Researcher: The site on RefZ, the forespore capture DNA-binding protein of Bacillales, is a mostly helical surface where charged, polar and greasy side chains lie close together. A nanobody has to cover the greasy ones without leaving buried polar groups unpaired.

The target is MKQERDTVSKRSVIQAAIQLFNNKGFHGTSVRDIASKAEVNVALISYYFNGKKGLAEFLMTSFLEGYVKEIEAAYQQLEGHSAKTCLIDAIERVMEYQYLNRQLARFVHREITFDSVLVREIMTTYLAKEKYYFTRILEVGFARKEFRPQPIDYIVMQMKGMLSMPFLHPQYILEVHHIQPNERYFIEKYNKQLYQWIQLTVCKEKKWDERPLVMNG

The starting nanobody is QVQLQESGGGLVQPGGSLRLSCAASGFTIIDYTMSWVRQAPGEGREWVSDIIAGTGYTFYADSVKGRFTIARDNVKNTLYLLMDSLKSDDTAVYYCARNDSDRILLVDELKHWGQGTQVTVSS

Co-folded model of the target and the binder:
């Protein structure tokens, strides 16, 4: 009971912060808002997380650690699988991860659009790892003749936009396209379009690149 | 109608593994904080693990940390508890529960429960 009460307070703060940061953003949320919603003393937020800033950092880094691990898991399969298979696996993994974590995904994607010391640290720690793993998969696929020669930085930028869009802009999807963005069916349909984009844009077209030259003989 | 149905319990030797399932109906499991709670013979209910609504964030009681994993399958609308390195102290009826509040509720405050599944760890 005593140990349960301590963990209940910490868990309540995390749940409240996620909901408030998702709804109101970091700057629109006060420590008092979090404490009130969690039904805890404000001092506990300082004790567990070093204030609102520490709490936001904890949530963003925890989300991004899991996000990057999904990409890394796909990257590690390059020795036993084609680069195309690994790329599609990476996309599927990060889309599923974000779907299961969609409130936190929205908060993170929105917050990284601001210019702050915290955001710069996140960029150099986690988003650079995201770029690294996708770059390595693309480079290996190009070396193996699976992928077209393309400017990898721009492909990675385009992929990042497509991977984040459903989670950053759910209201656009709902209000403009009249599609329910929190339904599994939507994510499955969206992912099929991503896979088609990979096939048509990133992968070599067999007719042009792999046909043998006509031989006499 | 909110319904929760646990399964997967049984008799296992110390050091063994089990996977408990909690099938949910009447709501979308990812939208709620979900808990595993256990009750050993002659004891009160003990919180085991949470998975936080909308985030996938997980918490574990110290007694199970590193040995148990809470997970969910949104396609099957099912909560899981993967239990490894089981000990005799883990013998209990295991319940899944839904948290209906903006805050994390104490075990005594939870209102939506399954019927439980028995886990017995004996040599």
């Amino acid at each position: 009971m005593k140990q349960e009460r301590d963990t209940v307070s910490k868990r309540s703060v995390i749940q409240a912060a996620i909901q408030l940061f998702n709804n109101k953003g970091f700057h629109g949320t006060s420590v008092r808002d979090i404490a009130s919603k969690a039904e805890v003393n404000v001092a506990l937020i300082s004790y567990y997380f070093n204030g609102k800033k520490g709490l936001a950092e904890f949530l963003m880094t925890s989300f991004l650690e899991g996000y990057v691990k999904e990409i890394e898991a796909a990257y590690q399969q390059l020795e036993g699988h084609s680069a195309k298979t690994c790329l599609i696996d990476a996309i599927e993994r990060v889309m599923e991860y974000q779907y299961l974590n969609r409130q936190l995904a929205r908060f993170v994607h929105r917050e990284i659009t601001f210019d702050s010391v915290l955001v710069r640290e996140i960029m150099t720690t986690y988003l650079a790892k995201e770029k690294y793993y996708f770059t390595r998969i693309l480079e290996v696929g190009f070396a193996r003749k699976e992928f077209r020669p393309q400017p990898i930085d721009y492909i990675v930028m385009q992929m990042k936009g497509m991977l984040s869009m459903p989670f950053l802009h759910p209201q656009y999807i709902l209000e403009v396209h009249h599609i329910q963005p929190n339904e599994r069916y939507f994510i499955e349909k969206y992912n099929k379009q991503l896979y088609q984009w990979i096939q048509l844009t990133v992968c070599k077209e067999k007719k042009w690149d792999e046909r043998p030259l006509v031989m006499n003989g | 109608q909110v319904q929760l149905q646990e399964s997967g319990g049984g008799l296992v030797q110390p050091g063994g593994s089990l996977r408990l399932s909690c099938a949910a109906s009447g709501f979308t499991i990812i939208d709620y904080t979900m808990s595993w709670v256990r009750q050993a013979p002659g004891e009160g209910r003990e919180w085991v693990s949470d998975i936080i609504a909308g985030t996938g964030y997980t918490f574990y009681a110290d007694s199970v940390k590193g040995r148990f994993t809470i997970a969910r399958d949104n396609v099957k609308n099912t909560l899981y508890l993967l239990m490894d390195s089981l000990k005799s102290d883990d013998t209990a009826v295991y319940y899944c529960a839904r948290n209906d509040s903006d805050r994390i509720l104490l075990v005594d405050e939870l209102k939506h429960w399954g019927q439980g599944t028995q886990v017995t760890v004996s040599s």

Modeller: All the structures and outcomes here come from computation, and none from measurement. Residues are numbered sequentially along each chain, not by an antibody scheme.

Researcher: What does the mutation p.Arg103Pro do in the nanobody's CDR3?

Modeller: Arg103 lies against target Glu39 and forms a salt bridge with it. With proline, computed binding goes down relative to the start. The variant has no reliable placement, but proline cannot keep the charge pair and may also distort the loop.

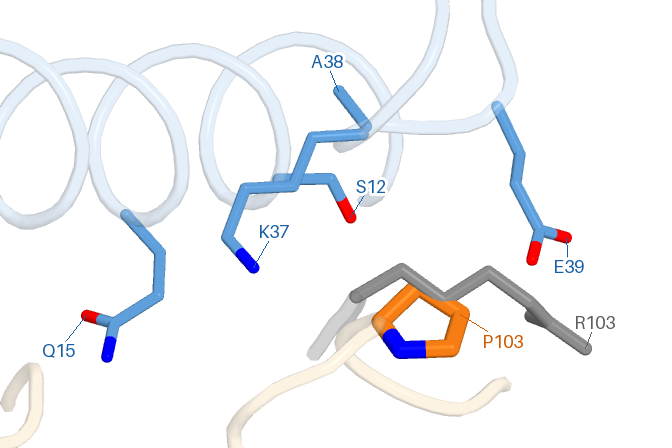
The binder mutation p.Arg103Pro, with the old side chain in gray, the new one in orange, and target residues including Lys37, Ala38 and Glu39 in blue. The close-ups each come from a single predicted structure, whose polar contacts are dashed; a bond that most other predictions lack is treated as absent in the text.

Researcher: And p.Arg103Tyr at the same position?

Modeller: This replaces the same partner of target Glu39, and the result is inferior to the start by the score. Its contacts are uncertain. Tyrosine is large but neutral, so bulk probably cannot stand in for the positive charge.

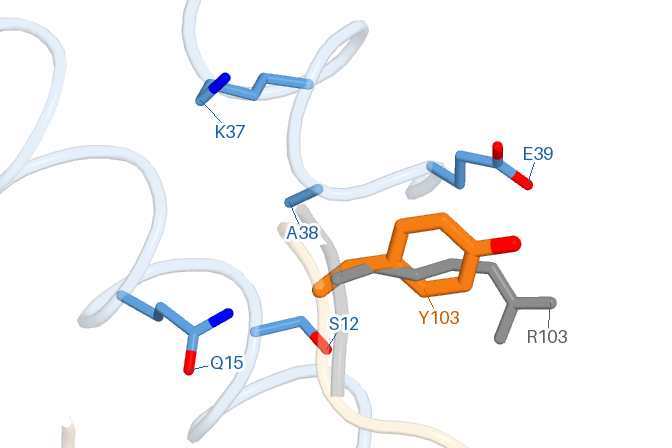
The mutation p.Arg103Tyr beside target Lys37, Ala38 and Glu39.

Researcher: How about p.Thr33Gln in CDR1 together with p.Phe59Asp in CDR2?

Modeller: Thr33 hydrogen-bonds to target Gln15, while Phe59 rests on target Arg11 and Ile14. The variant is expected to be a weaker binder than the start, and its position on the target is unresolved. A carboxylate may be costly beside Ile14, or glutamine too long for the hydrogen bond; the trial cannot separate them.

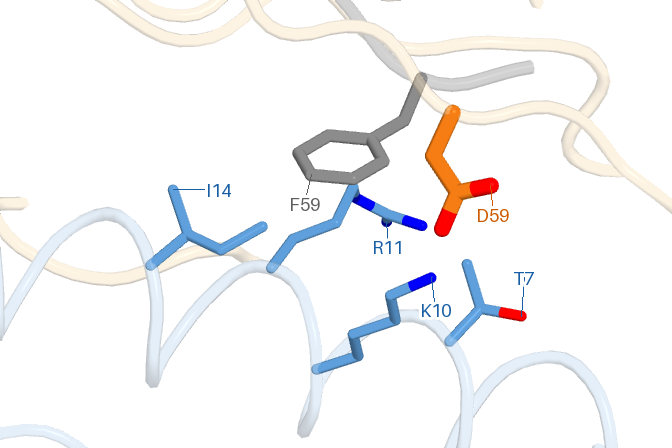
The mutation p.Phe59Asp with target Thr7, Lys10, Arg11 and Ile14.

Researcher: What comes of pairing p.Ile52Thr in CDR2 with p.Ile104Thr in CDR3?

Modeller: Ile52 touches target Gln15. Ile104 sits against target Val8, Arg11 and Ser12, with a backbone hydrogen bond to that serine. Computed binding falls below that of the start, and no dependable complex emerges. Smaller, more polar threonines plausibly cover this helix less well, though either mutation could be responsible.

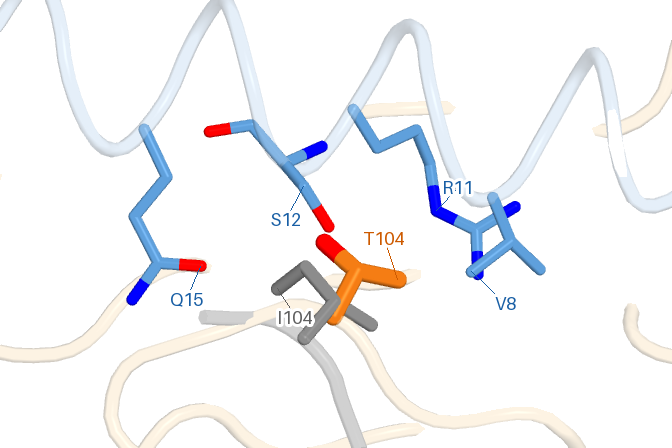
The mutation p.Ile104Thr with target Val8, Arg11, Ser12 and Gln15.

Researcher: What happens with p.Gly54Tyr in CDR2?

Modeller: Gly54 makes backbone-to-backbone hydrogen bonds with target Arg102 and Gln103. By the score, tyrosine is inferior to the starting glycine. The new geometry is uncertain, but such a close approach of main chains may leave little room for a ring.

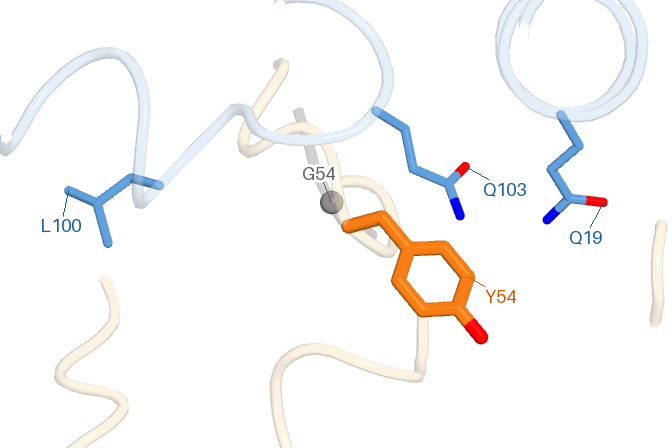
The mutation p.Gly54Tyr near target Gln19, Leu100 and Gln103.

Researcher: And p.Tyr57Gly, further along that loop?

Modeller: Tyr57 contacts target Ile14, Phe58 and Ser62, and hydrogen-bonds to the serine. Glycine is expected to give a weaker binder than the start. No trustworthy arrangement is predicted; removing the side chain probably uncovers nonpolar surface and loosens the loop.

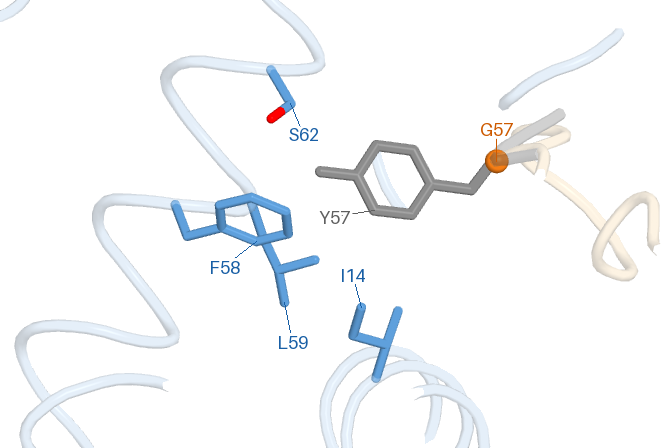
The p.Tyr57Gly variant laid onto the earlier design's pose, with target Ile14, Phe58, Leu59 and Ser62.

Researcher: How does p.Arg103Ser in CDR3 fare?

Modeller: The arginine is again the one paired with target Glu39. Computed binding goes down, with no clear picture of the new contacts, so the start remains the best design so far. Rigid, aromatic and small polar replacements all fall short, which suggests the missing charge as their common cause.

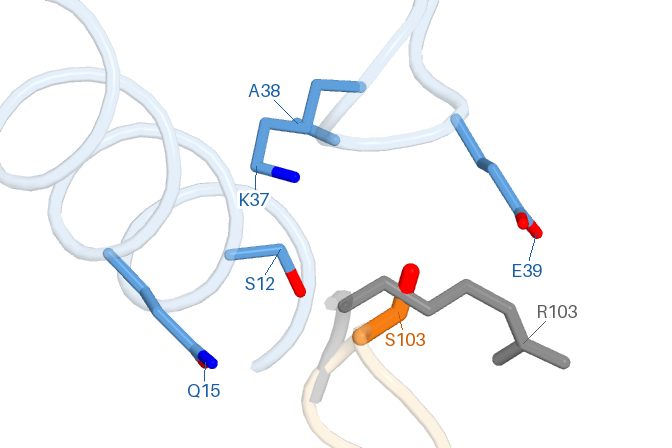
The mutation p.Arg103Ser beside target Lys37, Ala38 and Glu39.

Researcher: What about p.Ile30Asn in CDR1 with p.Asp102Pro in CDR3?

Modeller: Ile30 leans on target Arg102. Binder Asp102 touches target Lys37, forms a salt bridge with it, and has a backbone hydrogen bond to target Gln15. This variant is superior by the score and becomes the best design so far, so both mutations carry forward.

Asn30 now touches target Leu100 and hydrogen-bonds to its backbone, while binder Arg72 loses its bond to that backbone. Pro102 keeps the old contacts except the salt bridge. Binder Tyr57 loses its hydrogen bond to target Ser62 but gains contact with target Ile18 and Leu104. A stiffer CDR3 or the new hydrogen bond may help, but neither mutation is tested alone.

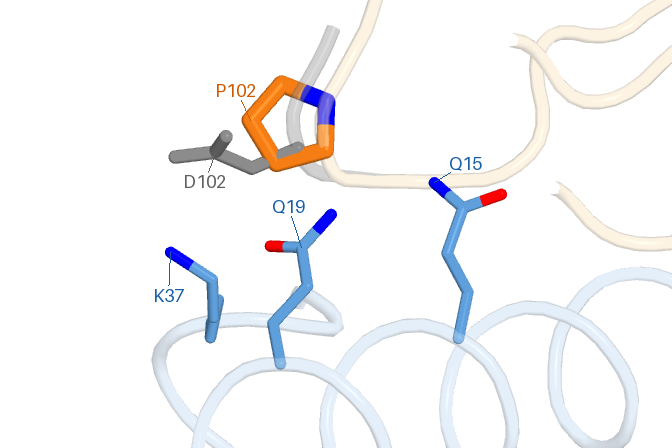
The mutation p.Asp102Pro with target Gln15, Gln19 and Lys37.

Researcher: On that background, what does p.Ile52Gln do in CDR2?

Modeller: Ile52 lies against target Gln15. Computed binding goes down sharply, and the variant cannot be placed with confidence. Although its neighbour is polar, this position seems to need compact nonpolar packing, a reading that also fits the earlier threonine trial.

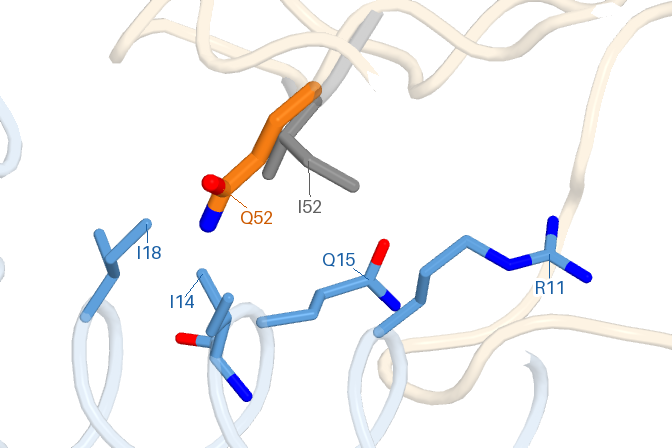
The p.Ile52Gln variant laid onto the earlier design's pose, with target Arg11, Ile14, Gln15 and Ile18.

Researcher: And p.Gly56Thr in the same loop?

Modeller: Gly56 has a backbone hydrogen bond to target Asn101. The variant is expected to be a much stronger binder and becomes the best design so far. Thr56 keeps that bond, adds another to Asn101, and nestles against both it and target Leu100. Elsewhere, binder Gly54 picks up a backbone bond with target Gln103, and binder Ile104 reaches target Gln15. Threonine likely suits this spot because it offers both a hydroxyl and a small packing surface.

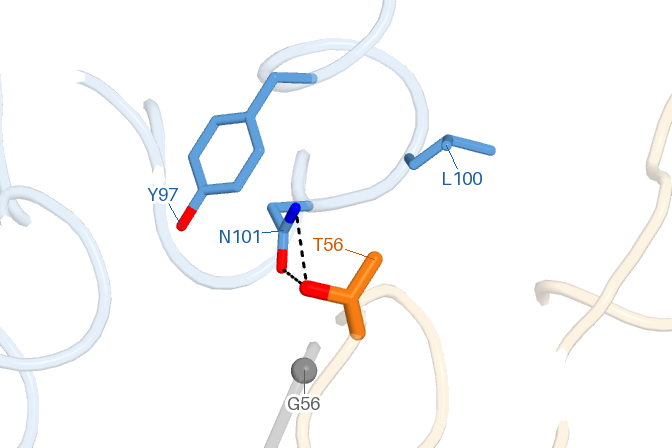
The mutation p.Gly56Thr with target Tyr97, Leu100 and Asn101.

Researcher: With Thr56 in place, what about its neighbour, p.Tyr57Ile?

Modeller: In this design Tyr57 touches target Ile14, Leu59 and Ser62. Computed binding goes up, and the mutation joins the best design so far. Ile57 rests on target Leu104 instead. Taken with the glycine result, this suggests that the position needs hydrophobic bulk but can do without a ring or hydroxyl.

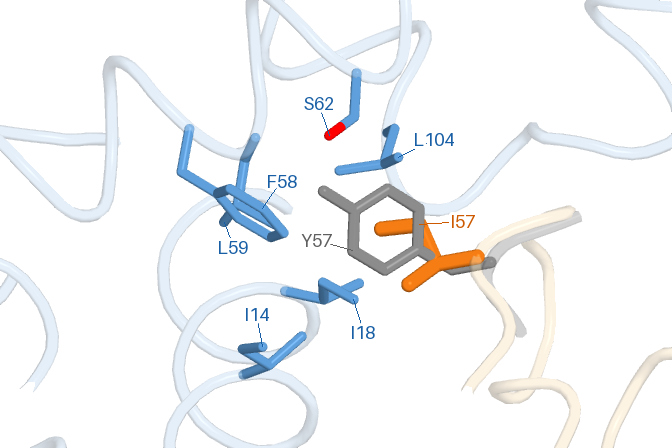
The mutation p.Tyr57Ile among target residues including Ile14, Leu59, Ser62 and Leu104.

Researcher: What does p.Leu106Gly do in CDR3?

Modeller: Leu106 covers target Glu4, Arg5 and Val8. Computed binding is essentially unchanged, and the best design so far keeps leucine. Glycine makes no lasting contact. Binder Ile52 and Asp62 also lose touch with target Gln15 and Gln3 respectively, and binder Val107 loses its backbone bond to Glu4. The contacts do not explain why these losses are tolerated.

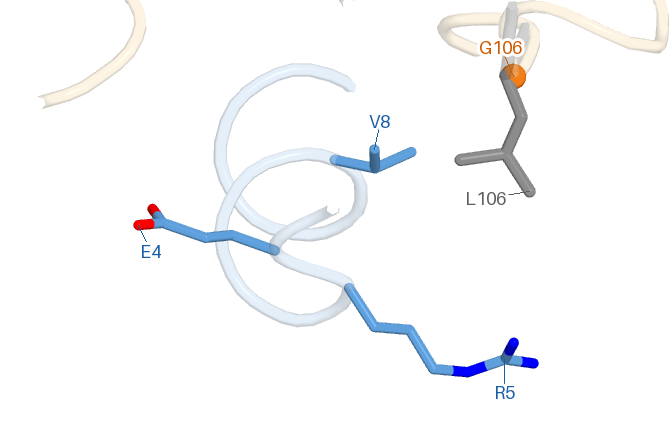
The mutation p.Leu106Gly with target Glu4, Arg5 and Val8.

Researcher: And the adjacent mutation, p.Val107His?

Modeller: Val107 touches target Glu4 and has a backbone hydrogen bond to it. Histidine is far inferior by the score. It retains both interactions, and the only loss is between binder Ile104 and target Val8. The larger ring may nudge the loop, but the contacts hardly account for so large a drop.

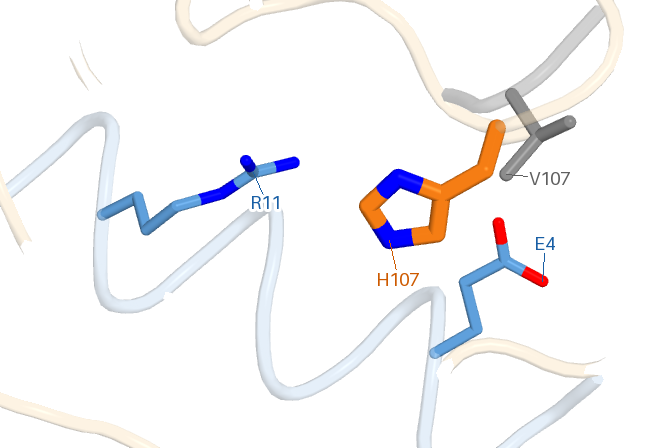
The mutation p.Val107His with target Glu4 and Arg11.

Researcher: How about p.Thr55Ile in CDR2 with p.Asp108Pro in CDR3?

Modeller: Thr55 sits against target Ile18 and Leu104 and shares a main-chain hydrogen bond with target Leu100; Asp108 has no persistent target partner. The pair is expected to make a much weaker binder than the best design so far, with no reliable bound arrangement. Isoleucine might crowd the backbone pairing, or proline might bend CDR3 unfavorably.

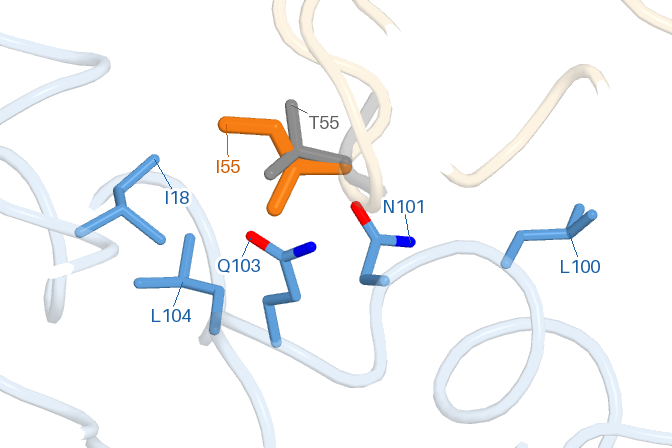
The mutation p.Thr55Ile among target residues including Ile18, Leu100 and Leu104.

Researcher: What about p.Gly54Leu with p.Asp108Trp, in the same two loops?

Modeller: Gly54 pairs with the backbone of target Arg102 and Gln103, while Asp108 again has no regular contact. Computed binding goes down steeply, so neither mutation is kept. Leu54 holds the bond to Arg102 but merely touches Gln103, and Trp108 finds no steady partner.

Binder Trp47 shifts from target Glu4 to Thr7, binder Ile57 gains target Ser62, and binder Ile52 and Asp62 lose their contacts. A side chain at position 54 may disturb the backbone pairing, consistent with the tyrosine trial, but tryptophan could contribute too.

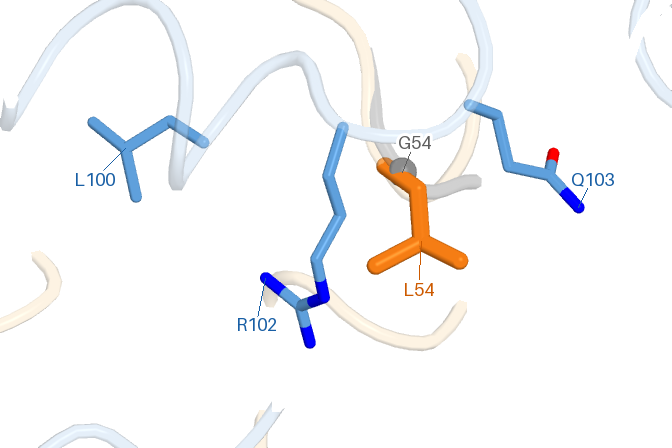
The mutation p.Gly54Leu with target Leu100, Arg102 and Gln103.

Researcher: And p.Asp50Glu in CDR2 with p.Leu105Lys in CDR3?

Modeller: Asp50 lies against target Arg11 in a salt bridge, and Leu105 only grazes target Glu4. By the score, the variant is inferior to the best design so far. Glu50 preserves the Arg11 interactions, while Lys105 makes no stable contact. Binder Trp47 and Val107 lose packing against Glu4, as does binder Asp62 against target Gln3. The longer acid may shift this edge of the interface, though the lysine could equally be responsible.

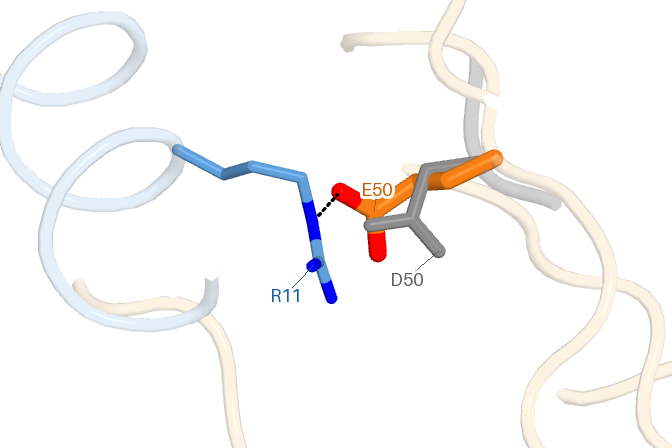
The mutation p.Asp50Glu with target Arg11.

Researcher: Which design ranks highest overall?

Modeller: The one carrying p.Ile30Asn, p.Gly56Thr, p.Tyr57Ile and p.Asp102Pro. It is expected to be a much stronger binder than the start, and its interface is predicted with confidence, although Asn30 no longer shows a steady contact there.

Its sequence is QVQLQESGGGLVQPGGSLRLSCAASGFTINDYTMSWVRQAPGEGREWVSDIIAGTTITFYADSVKGRFTIARDNVKNTLYLLMDSLKSDDTAVYYCARNDSPRILLVDELKHWGQGTQVTVSS

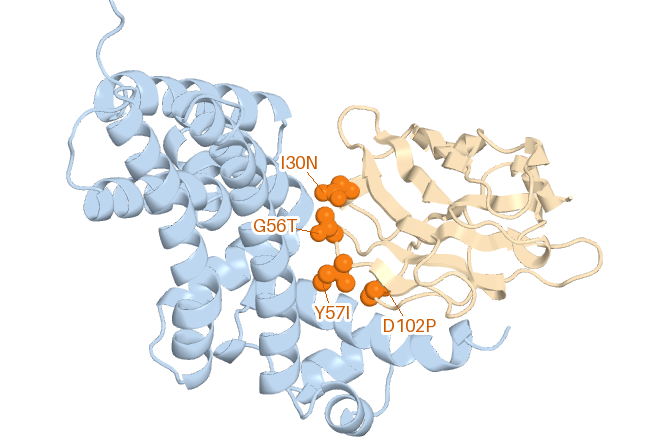
The whole final complex, with the target in pale blue, the binder in pale orange, and side chains that differ from the start as orange spheres.

Researcher: What does this target want from a binder?

Modeller: The predictions favor a CDR2 that fits closely along target residues 100 to 104: glycine at binder position 54 for backbone pairing, threonine at 55 and 56 for compact packing and hydrogen bonds, and a branched hydrophobic residue at 57. Nonpolar binder Ile52, Phe59 and Ile104 cover the target helix from Val8 to Gln15. Binder Arg103 supplies a positive charge for target Glu39, while binder Asp50 and Asp31 meet target Arg11 and Arg102. Support is firmest at binder positions 52, 54, 56, 57 and 103, each changed alone; Asn30 and Pro102 are favored only as a pair.

On the binder, the predictions argue against removing the charge at 103, adding bulk at 54, making 52 polar, stripping the side chain from 57, or placing histidine at 107. Leu106 appears dispensable despite its contacts, so touching the target does not by itself show that a residue matters to computed binding.